# Reading the interface between a minibinder and a Suppressor of fused domain

The target, a bacterial Suppressor of fused domain protein: MRAVTEDDKKIAKTVLSAFKGGSPVVRNYFNDSHDVSVDILSVVGTPDVDISSYGTIGLSDYPMLECGKKNPTRLELCGAALSSFTLFPNILSEAAFTIIKSSEVWRPGHFLKNIVGHYELESSLRSLYFTTPFFWEEDLHELNLNGKAINWLMCFPISDAELGYLEKYGEAQFENMLEAAGVNVFDTSRSSCV

The starting design, an 89-residue minibinder: MEKLTKEEIKEKLEELKIEKIRELKALGYSKEEIKEELIDLFKYYNEQNPDIFDIEDDEEFEFFAEMMVDDPNSFELFLYMLGFPPEEN

The two are predicted to dock like this:
């Protein structure tokens, strides 16, 4: 069980402030080997009554490396999903563990193939997409804590067809297409928009 | 008074939340009045137990009081903000 640090408390306060209401819960999640864990703060009923919001706490303890050199950016993950999509926090924790294990720099436009399908078996949205936290842009600003520059990536499930579009046309075109189609990325029951 | 362990303090805070909030509601206090009473109580505990209650300003006291009013799940986050590890999922 990881200890709760002063950095963890400041991250939790920032995330809770961004989510604006509800009944917050924090739970600890272990990887399969039980040698790494992160905490996940969740709030039911925000931003909408049928949606739950989630944020990781502790991923930012791990530096990311670019060409063997520490990148000054540290990450936490956030996202939201239908409350009935009960394993979304497990998906988010698995994404965090993947980042920790790889030690590679993770950026907007990245994705994890099939990670959603490992947990939500009947979901047609099988992969997880990473982007800037545009929904919480005003609230999830960079935190500078003890020499760490902490930033957020927002995660949401995407379909195989959407992943194909992303791979073919790139991040900018993909996000423009989602916006133009009016996609609610938190609606984890949605159909593929392509 | 003997210095309490972290677990003993957790137990006392759980008793306090159940008993004090119920008492104030039974007396007809509004949510804002209960919040004010909790803020005063947290400030009192912070003065008596500074090693454990590291609450820096009035905004933090208000934040904690709001978490506890009428929401037993927010008590877990309150404990987290005091440095108590969360339960394993």

The site spans a target helix carrying K9, A12, K13 and L16, a loop through S23 and P24, and a strand from V25 to F30, with D39 and L41 nearby. The binder meets it with helices 3 and 4 and a C-terminal tail that hydrogen-bonds along the strand.

Structures and effects on binding alike come from a computational model's assessment of the interface, not from measurement. Each candidate carries substitutions in the binder and is compared with the running best, initially the starting design.

## 1. D71→I + E76→R + L82→Q + E88→Q

The binder's loop residue D71 hydrogen-bonds to target S23. On helix 4, E76 forms a salt bridge with target R27 and L82 grazes target K9. In the tail, E88 rests on target F30.

Under these substitutions, predicted binding is worse, and the starting design stays. The model cannot place the candidate reliably. An arginine facing target R27 could be repelled, but any of the four changes may be responsible.

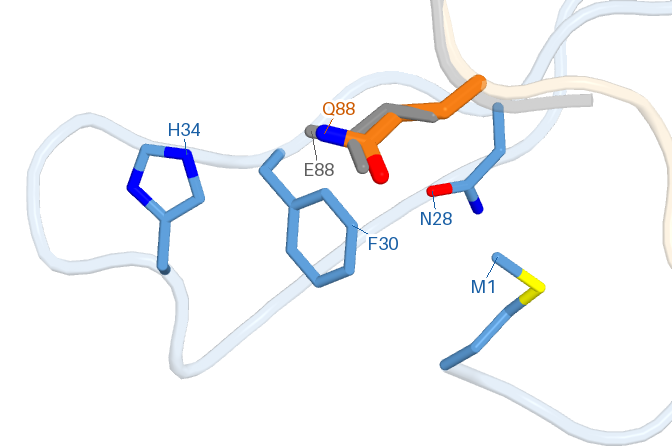
E88→Q near target N28, F30 and H34, with the old side chain gray, the new one orange and target residues blue. The close-ups each come from a single predicted structure, whose polar contacts are dashed; a bond that most other predictions lack is treated as absent in the text.

## 2. E76→S + P86→A

Binder E76 pairs with target R27, while the tail's P86 lies against target V26, R27, N28 and D39.

In a word, the prediction is better, and both substitutions are kept. S76 trades the salt bridge for a hydrogen bond to the backbone of target V26. A86 keeps the strand contacts but loses target D39, and binder L77 now reaches target V26. Smaller side chains may let the binder settle closer to the strand, though their contributions cannot be separated.

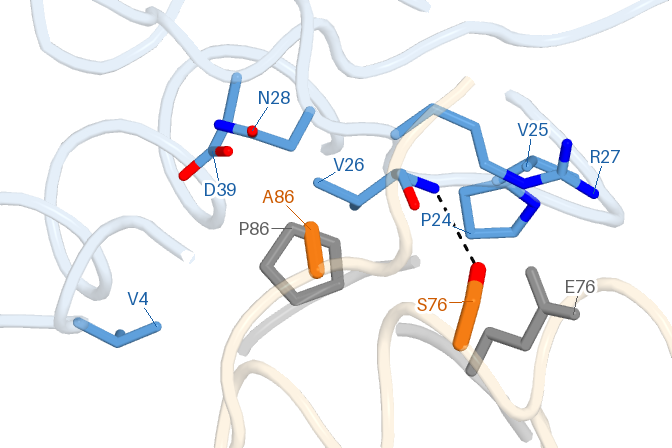
E76→S + P86→A beside target V26, R27, N28 and D39.

## 3. F84→L + P85→V

Both positions lie in the binder loop after helix 4. F84 only brushes target V4, and P85 sits against target M1.

Versus the running best, this candidate is predicted to bind worse, so it is dropped. L84 and V85 touch the same residues as before, leaving the result unexplained by contacts. Losing proline's rigidity might loosen the tail.

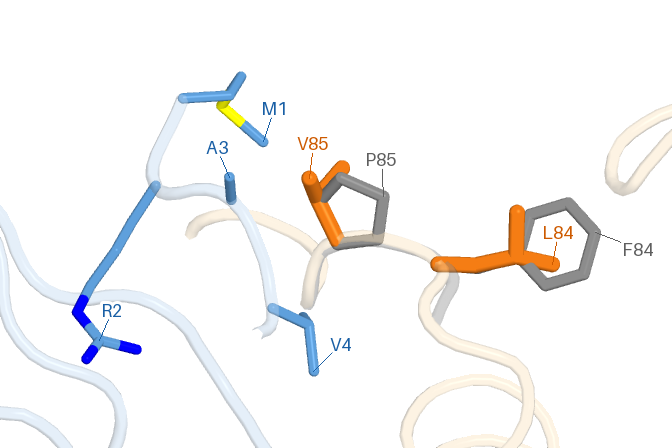
F84→L + P85→V beside target M1, R2, A3 and V4.

## 4. M67→A + Y80→V

M67, on binder helix 3, has no lasting target contact. Y80, on helix 4, has been touching target V4, D8, A12, V26, D39 and I57, with a hydrogen bond to D39.

The modelled effect of this pair is a tighter hold on the target, and it becomes the running best. V80 touches only target V4 and V26, while A67 nestles against target S23 and forms a backbone hydrogen bond with it. Binder F63 gains target P24, and binder S74 bonds to the backbone of target S23 and P24. Binder D71 loses its bond to target S23, and binder A86 leaves target N28.

Removing bulk plausibly seats the helices better against the target loop. A residue with many contacts is not necessarily indispensable.

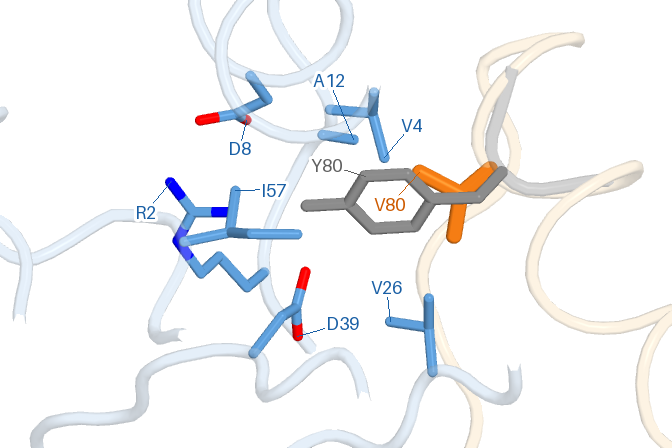
Y80→V among target V4, D8, A12, V26, D39 and I57.

## 5. N89→Q

The binder's last residue touches target R27 and Y29, hydrogen-bonds to Y29, and pairs backbone to backbone with target N28.

For N89→Q, we'd expect binding on par with the running best's, and N89 stays. Glutamine loses the bond to target Y29 but preserves the packing and backbone pairing, which suggests that the lost bond contributes little.

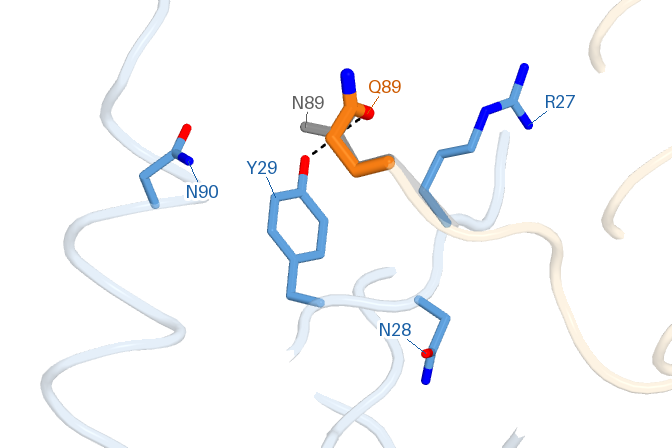
N89→Q beside target R27, N28 and Y29.

## 6. V80→N

Binder V80 sits against two target valines, V4 and V26.

According to the structural model, V80→N greatly decreases binding, so valine stays. No trustworthy bound arrangement emerges. Burying a polar amide between nonpolar side chains probably costs it water without supplying new partners. Tyrosine and valine both offer a hydrophobic surface here.

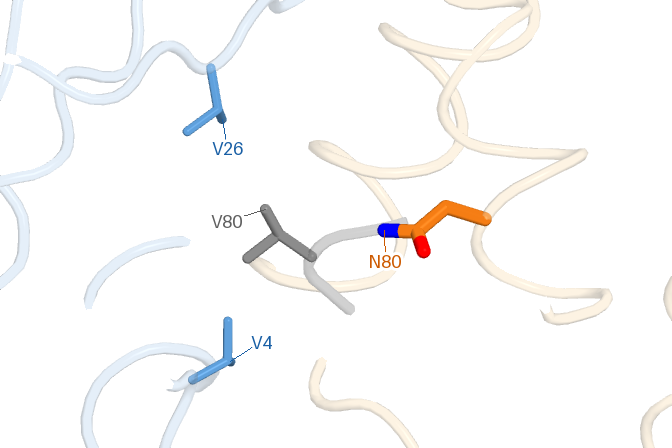
V80→N with target V4 and V26, overlaid on the earlier design's pose.

## 7. G83→R

G83, just past binder helix 4, makes only glancing contact with target V4 and K9.

Under G83→R, predicted binding is far worse, and glycine is retained. The model finds no convincing way to dock the candidate. A side chain might crowd the target or disfavor a turn that glycine adopts easily.

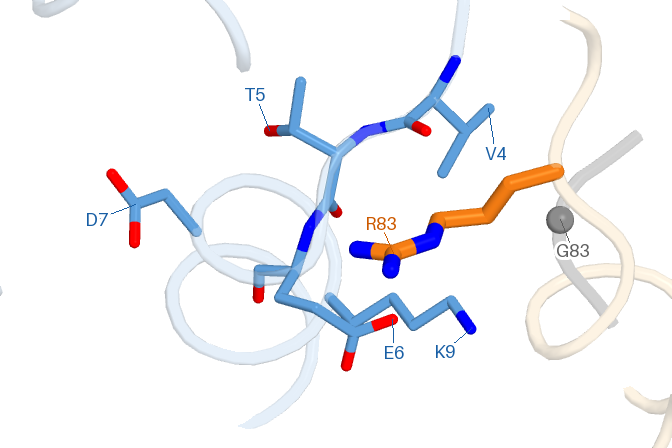
G83→R near target V4, E6 and K9, overlaid on the earlier design's pose.

## 8. N73→E + F75→M + L77→F + M81→I

All four lie on binder helix 4. N73 skims target P24, V25 and R27, and F75 has no regular target partner. L77 contacts target P24, V26 and L41. M81 lies against target K9 and K13, with a backbone hydrogen bond to K9.

Summed up in a word, the predicted binding is better, and all four carry forward. E73 forms a salt bridge with target R27, and F77 adds target A12 and L16 to leucine's contacts. I81 keeps methionine's interactions, and M75 stays off the interface. Binder S74 loses its bonds to the target loop's backbone.

Fuller hydrophobic packing and the new charge pair are both plausible reasons, but neither is tested alone.

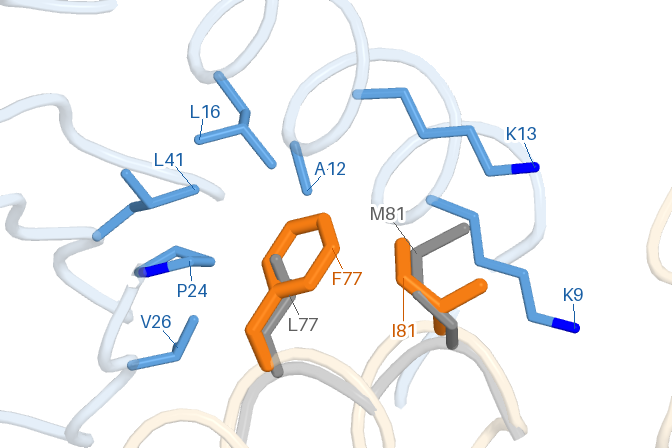
L77→F + M81→I among target K9, A12, K13, L16, P24, V26 and L41.

## 9. F64→Y

F64, on binder helix 3, makes no persistent contact with the target.

Versus the running best, F64→Y is predicted to bind better, and it is adopted. Tyrosine just reaches target K13, and binder S74 regains its hydrogen bond to the backbone of target P24. The added hydroxyl may suit the polar surroundings of a lysine, but so faint a contact hardly explains the gain.

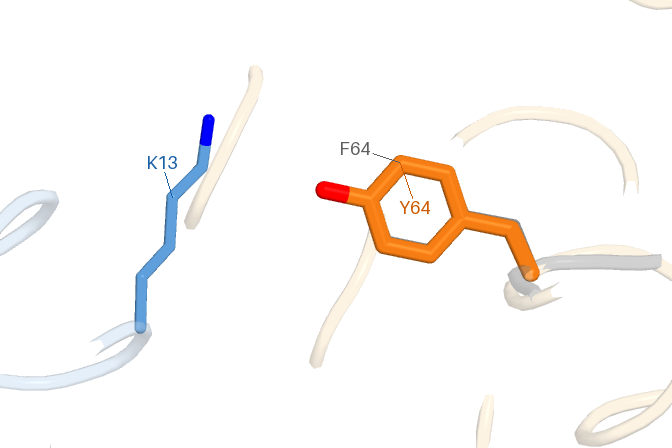
F64→Y near target K13.

## 10. A67→L + D71→Q

Binder A67 touches target S23 and shares a backbone hydrogen bond with it. Binder D71 now only grazes target S23 and V25.

The computed effect of this pair is a looser hold, and it is discarded. L67 moves to target P24 and loses the bond to S23, which Q71 now leans against. Farther away, binder S76 and I81 lose their hydrogen bonds to target R27 and K9. These scattered losses suggest that the whole binder shifts slightly.

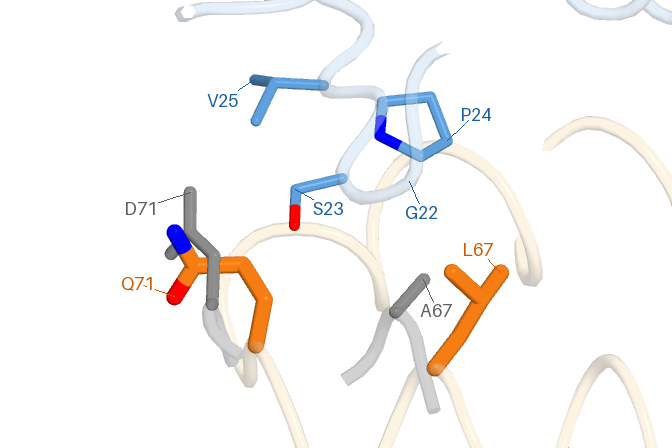
A67→L + D71→Q beside target G22, S23, P24 and V25.

## 11. E88→P

In the binder's tail, E88 rests on target F30 and hydrogen-bonds to target H34.

For the E88→P variant, expected binding roughly matches the running best's, which stands. Proline gives up both interactions and merely brushes target R27 and N28. Either those interactions are worth little, or a stiffer tail compensates.

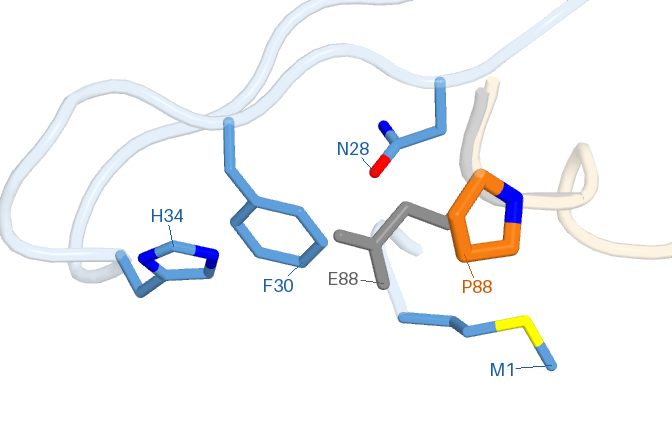
E88→P near target N28, F30 and H34.

## 12. L79→M

L79 is on binder helix 4 but does not engage the target consistently.

According to the model, L79→M leaves binding essentially unaffected, and leucine stays. Methionine finds no steady partner either, as is reasonable for a conservative swap off the interface.

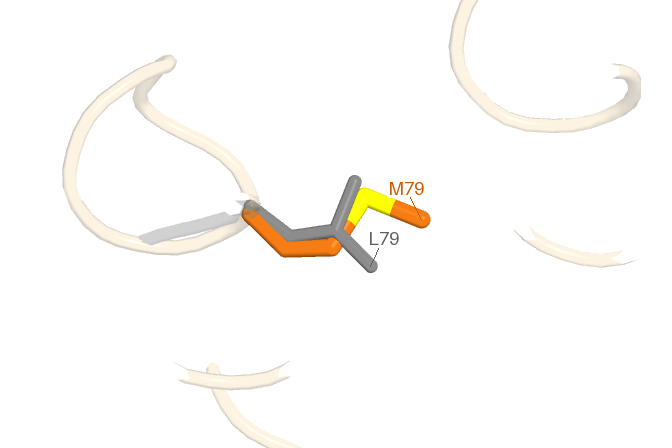
L79→M, with no target residue close enough to be drawn.

## 13. D54→N + A67→V + F77→L + E88→N

Binder loop residue D54 lies near the like-charged target E6, and A67 bonds to target S23. F77 spans target A12, L16, P24, V26 and L41, while E88 meets target F30 and H34.

Under this set, predicted binding is much worse, and none of it is kept. N54 removes the charge conflict, but V67 loses the bond to target S23, L77 loses target A12 and L41, and N88 loses target H34. Binder I81 also stops packing against target K9. Thinner packing and a disturbed loop contact are likely causes, though the blame cannot be divided.

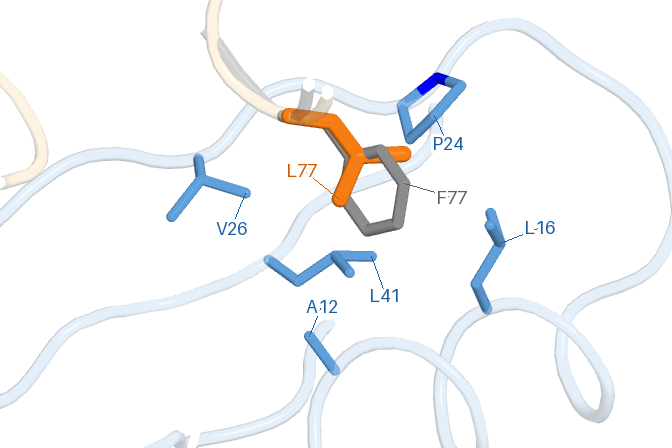
F77→L among target A12, L16, P24, V26 and L41.

## 14. S76→G + G83→V

Binder S76 hydrogen-bonds to the backbone of target V26 and now also to target R27. Binder G83 lies at the fringe of target V4 and K9.

In a word, the prediction is worse, and by a wide margin, so the pair is rejected. The binder's placement becomes uncertain. G76 removes a hydroxyl and may weaken the helix, while V83 puts a side chain where arginine already fared badly. Either could suffice.

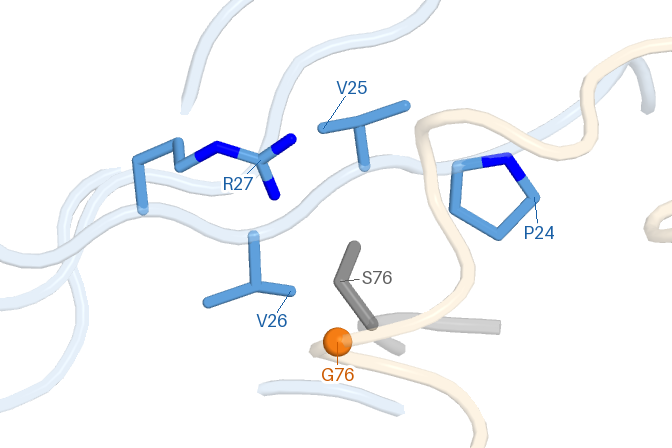
S76→G beside target P24, V25, V26 and R27, overlaid on the earlier design's pose.

## 15. D54→L + E60→L + L82→R + P85→M

Binder D54 sits near target E6, and E60, on helix 3, forms a salt bridge with target K13. L82 grazes target K9, and P85 rests on target M1 and R2.

Versus the running best, this candidate is predicted to bind far worse and is set aside. Without a reliable complex, we can only infer why. It removes a salt bridge, brings positive charge near target K9, and frees a loop that proline restrained.

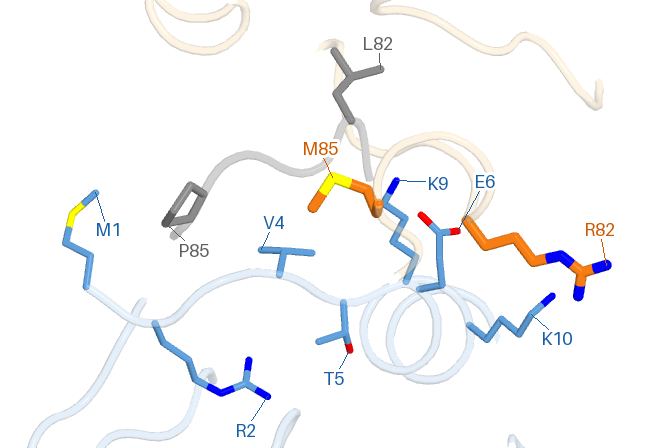
L82→R + P85→M near target M1, R2, E6 and K9, overlaid on the earlier design's pose.

## 16. G83→A

This substitution adds one methyl group to the binder, where G83 skirts target V4 and K9.

The modelled effect is a far looser hold, so glycine remains. No dependable docking results. Since small, neutral alanine fares like arginine, charge cannot be the common cause. The position probably needs glycine's backbone freedom, or has no room for any side chain.

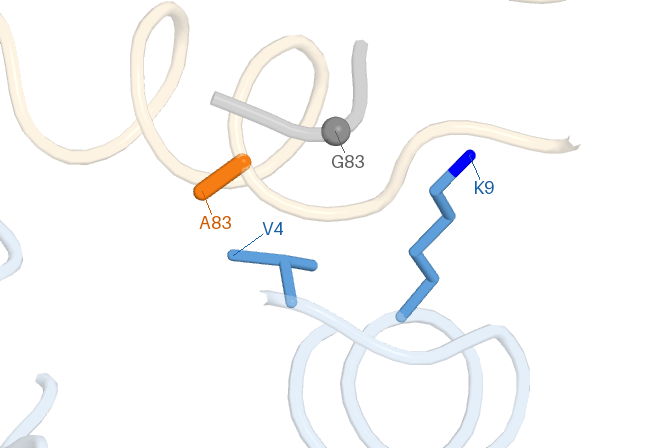
G83→A near target V4 and K9, overlaid on the earlier design's pose.

## 17. A67→K

Binder A67 sits against target S23, joined to it by a backbone hydrogen bond.

For A67→K, we'd expect binding about equal to the running best's, and alanine stays. Lysine preserves that bond, lies along target G22 and P24, and bonds to the backbone of G22. A long side chain therefore fits. The bond to target S23 may matter more than size, since the weaker leucine and valine candidates both lose it, although both carry other changes.

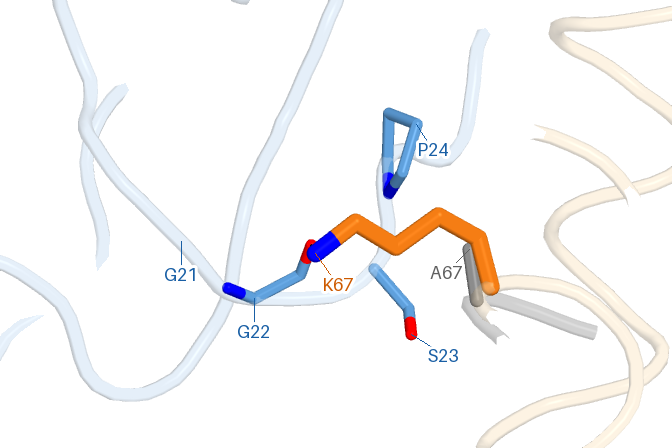
A67→K beside target G21, G22, S23 and P24.

## 18. D71→E + E73→A + V80→N + E88→H

Binder D71 skims target S23 and V25, and E73 pairs with target R27. V80 contacts target V4 and V26, and E88 meets target F30 and H34.

According to the structural model, this combination sharply decreases binding, and the running best stands. No credible complex is obtained. V80→N was very damaging alone and could account for this, so we learn little about the other substitutions.

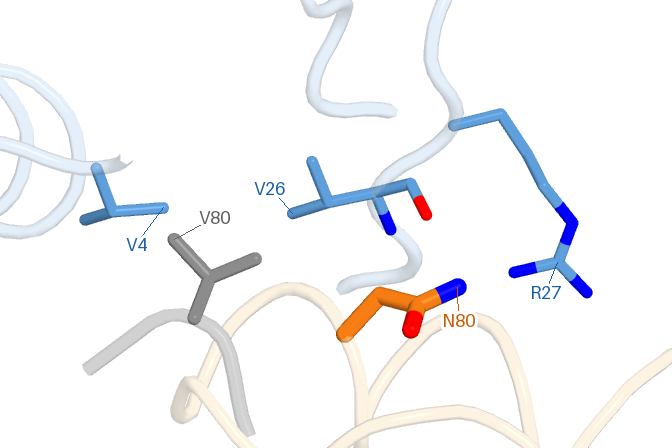
V80→N near target V4, V26 and R27, overlaid on the earlier design's pose.

## What this target wants from a binder

The overall best is candidate 9: MEKLTKEEIKEKLEELKIEKIRELKALGYSKEEIKEELIDLFKYYNEQNPDIFDIEDDEEFEFYAEAMVDDPESMSFFLVILGFPAEEN

It carries F64→Y + M67→A + N73→E + F75→M + E76→S + L77→F + Y80→V + M81→I + P86→A. Its interface is modelled with confidence, and its predicted binding is far better than the starting design's.

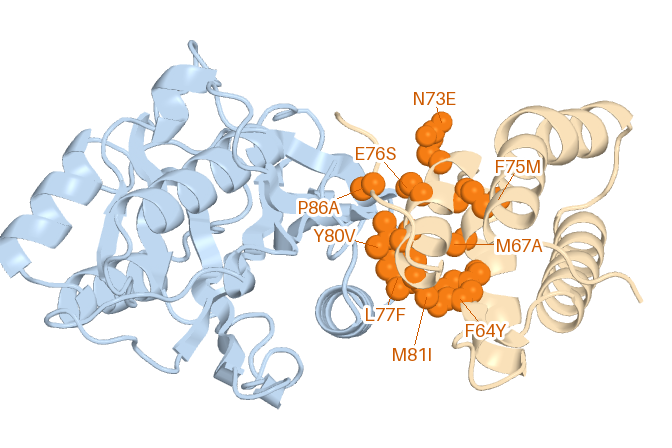
The final complex, with the target pale blue, the binder pale orange and side chains that differ from the start as orange spheres.

The predictions favor a hydrophobic center. Binder F77 spans target A12, L16, P24, V26 and L41, flanked by binder F63, a compact nonpolar V80, and I81 against target K9 and K13.

Around it, the favored design uses binder S74 and S76 to bond to the target backbone, and E60 and E73 to pair with target K13 and R27. At binder position 67, alanine or lysine preserves the bond to target S23, and tyrosine is preferred to phenylalanine at 64. Binder residues 87 and 89 pair with the backbone of target N28, while positions 79, 88 and 89 accept some side-chain variation.

The clearest predicted liabilities are replacing binder G83 and putting asparagine at 80. With less certainty, because the substitutions come in groups, the predictions also argue against leucine or valine at 67, replacing P85, and facing the target's K9 or R27 with arginine.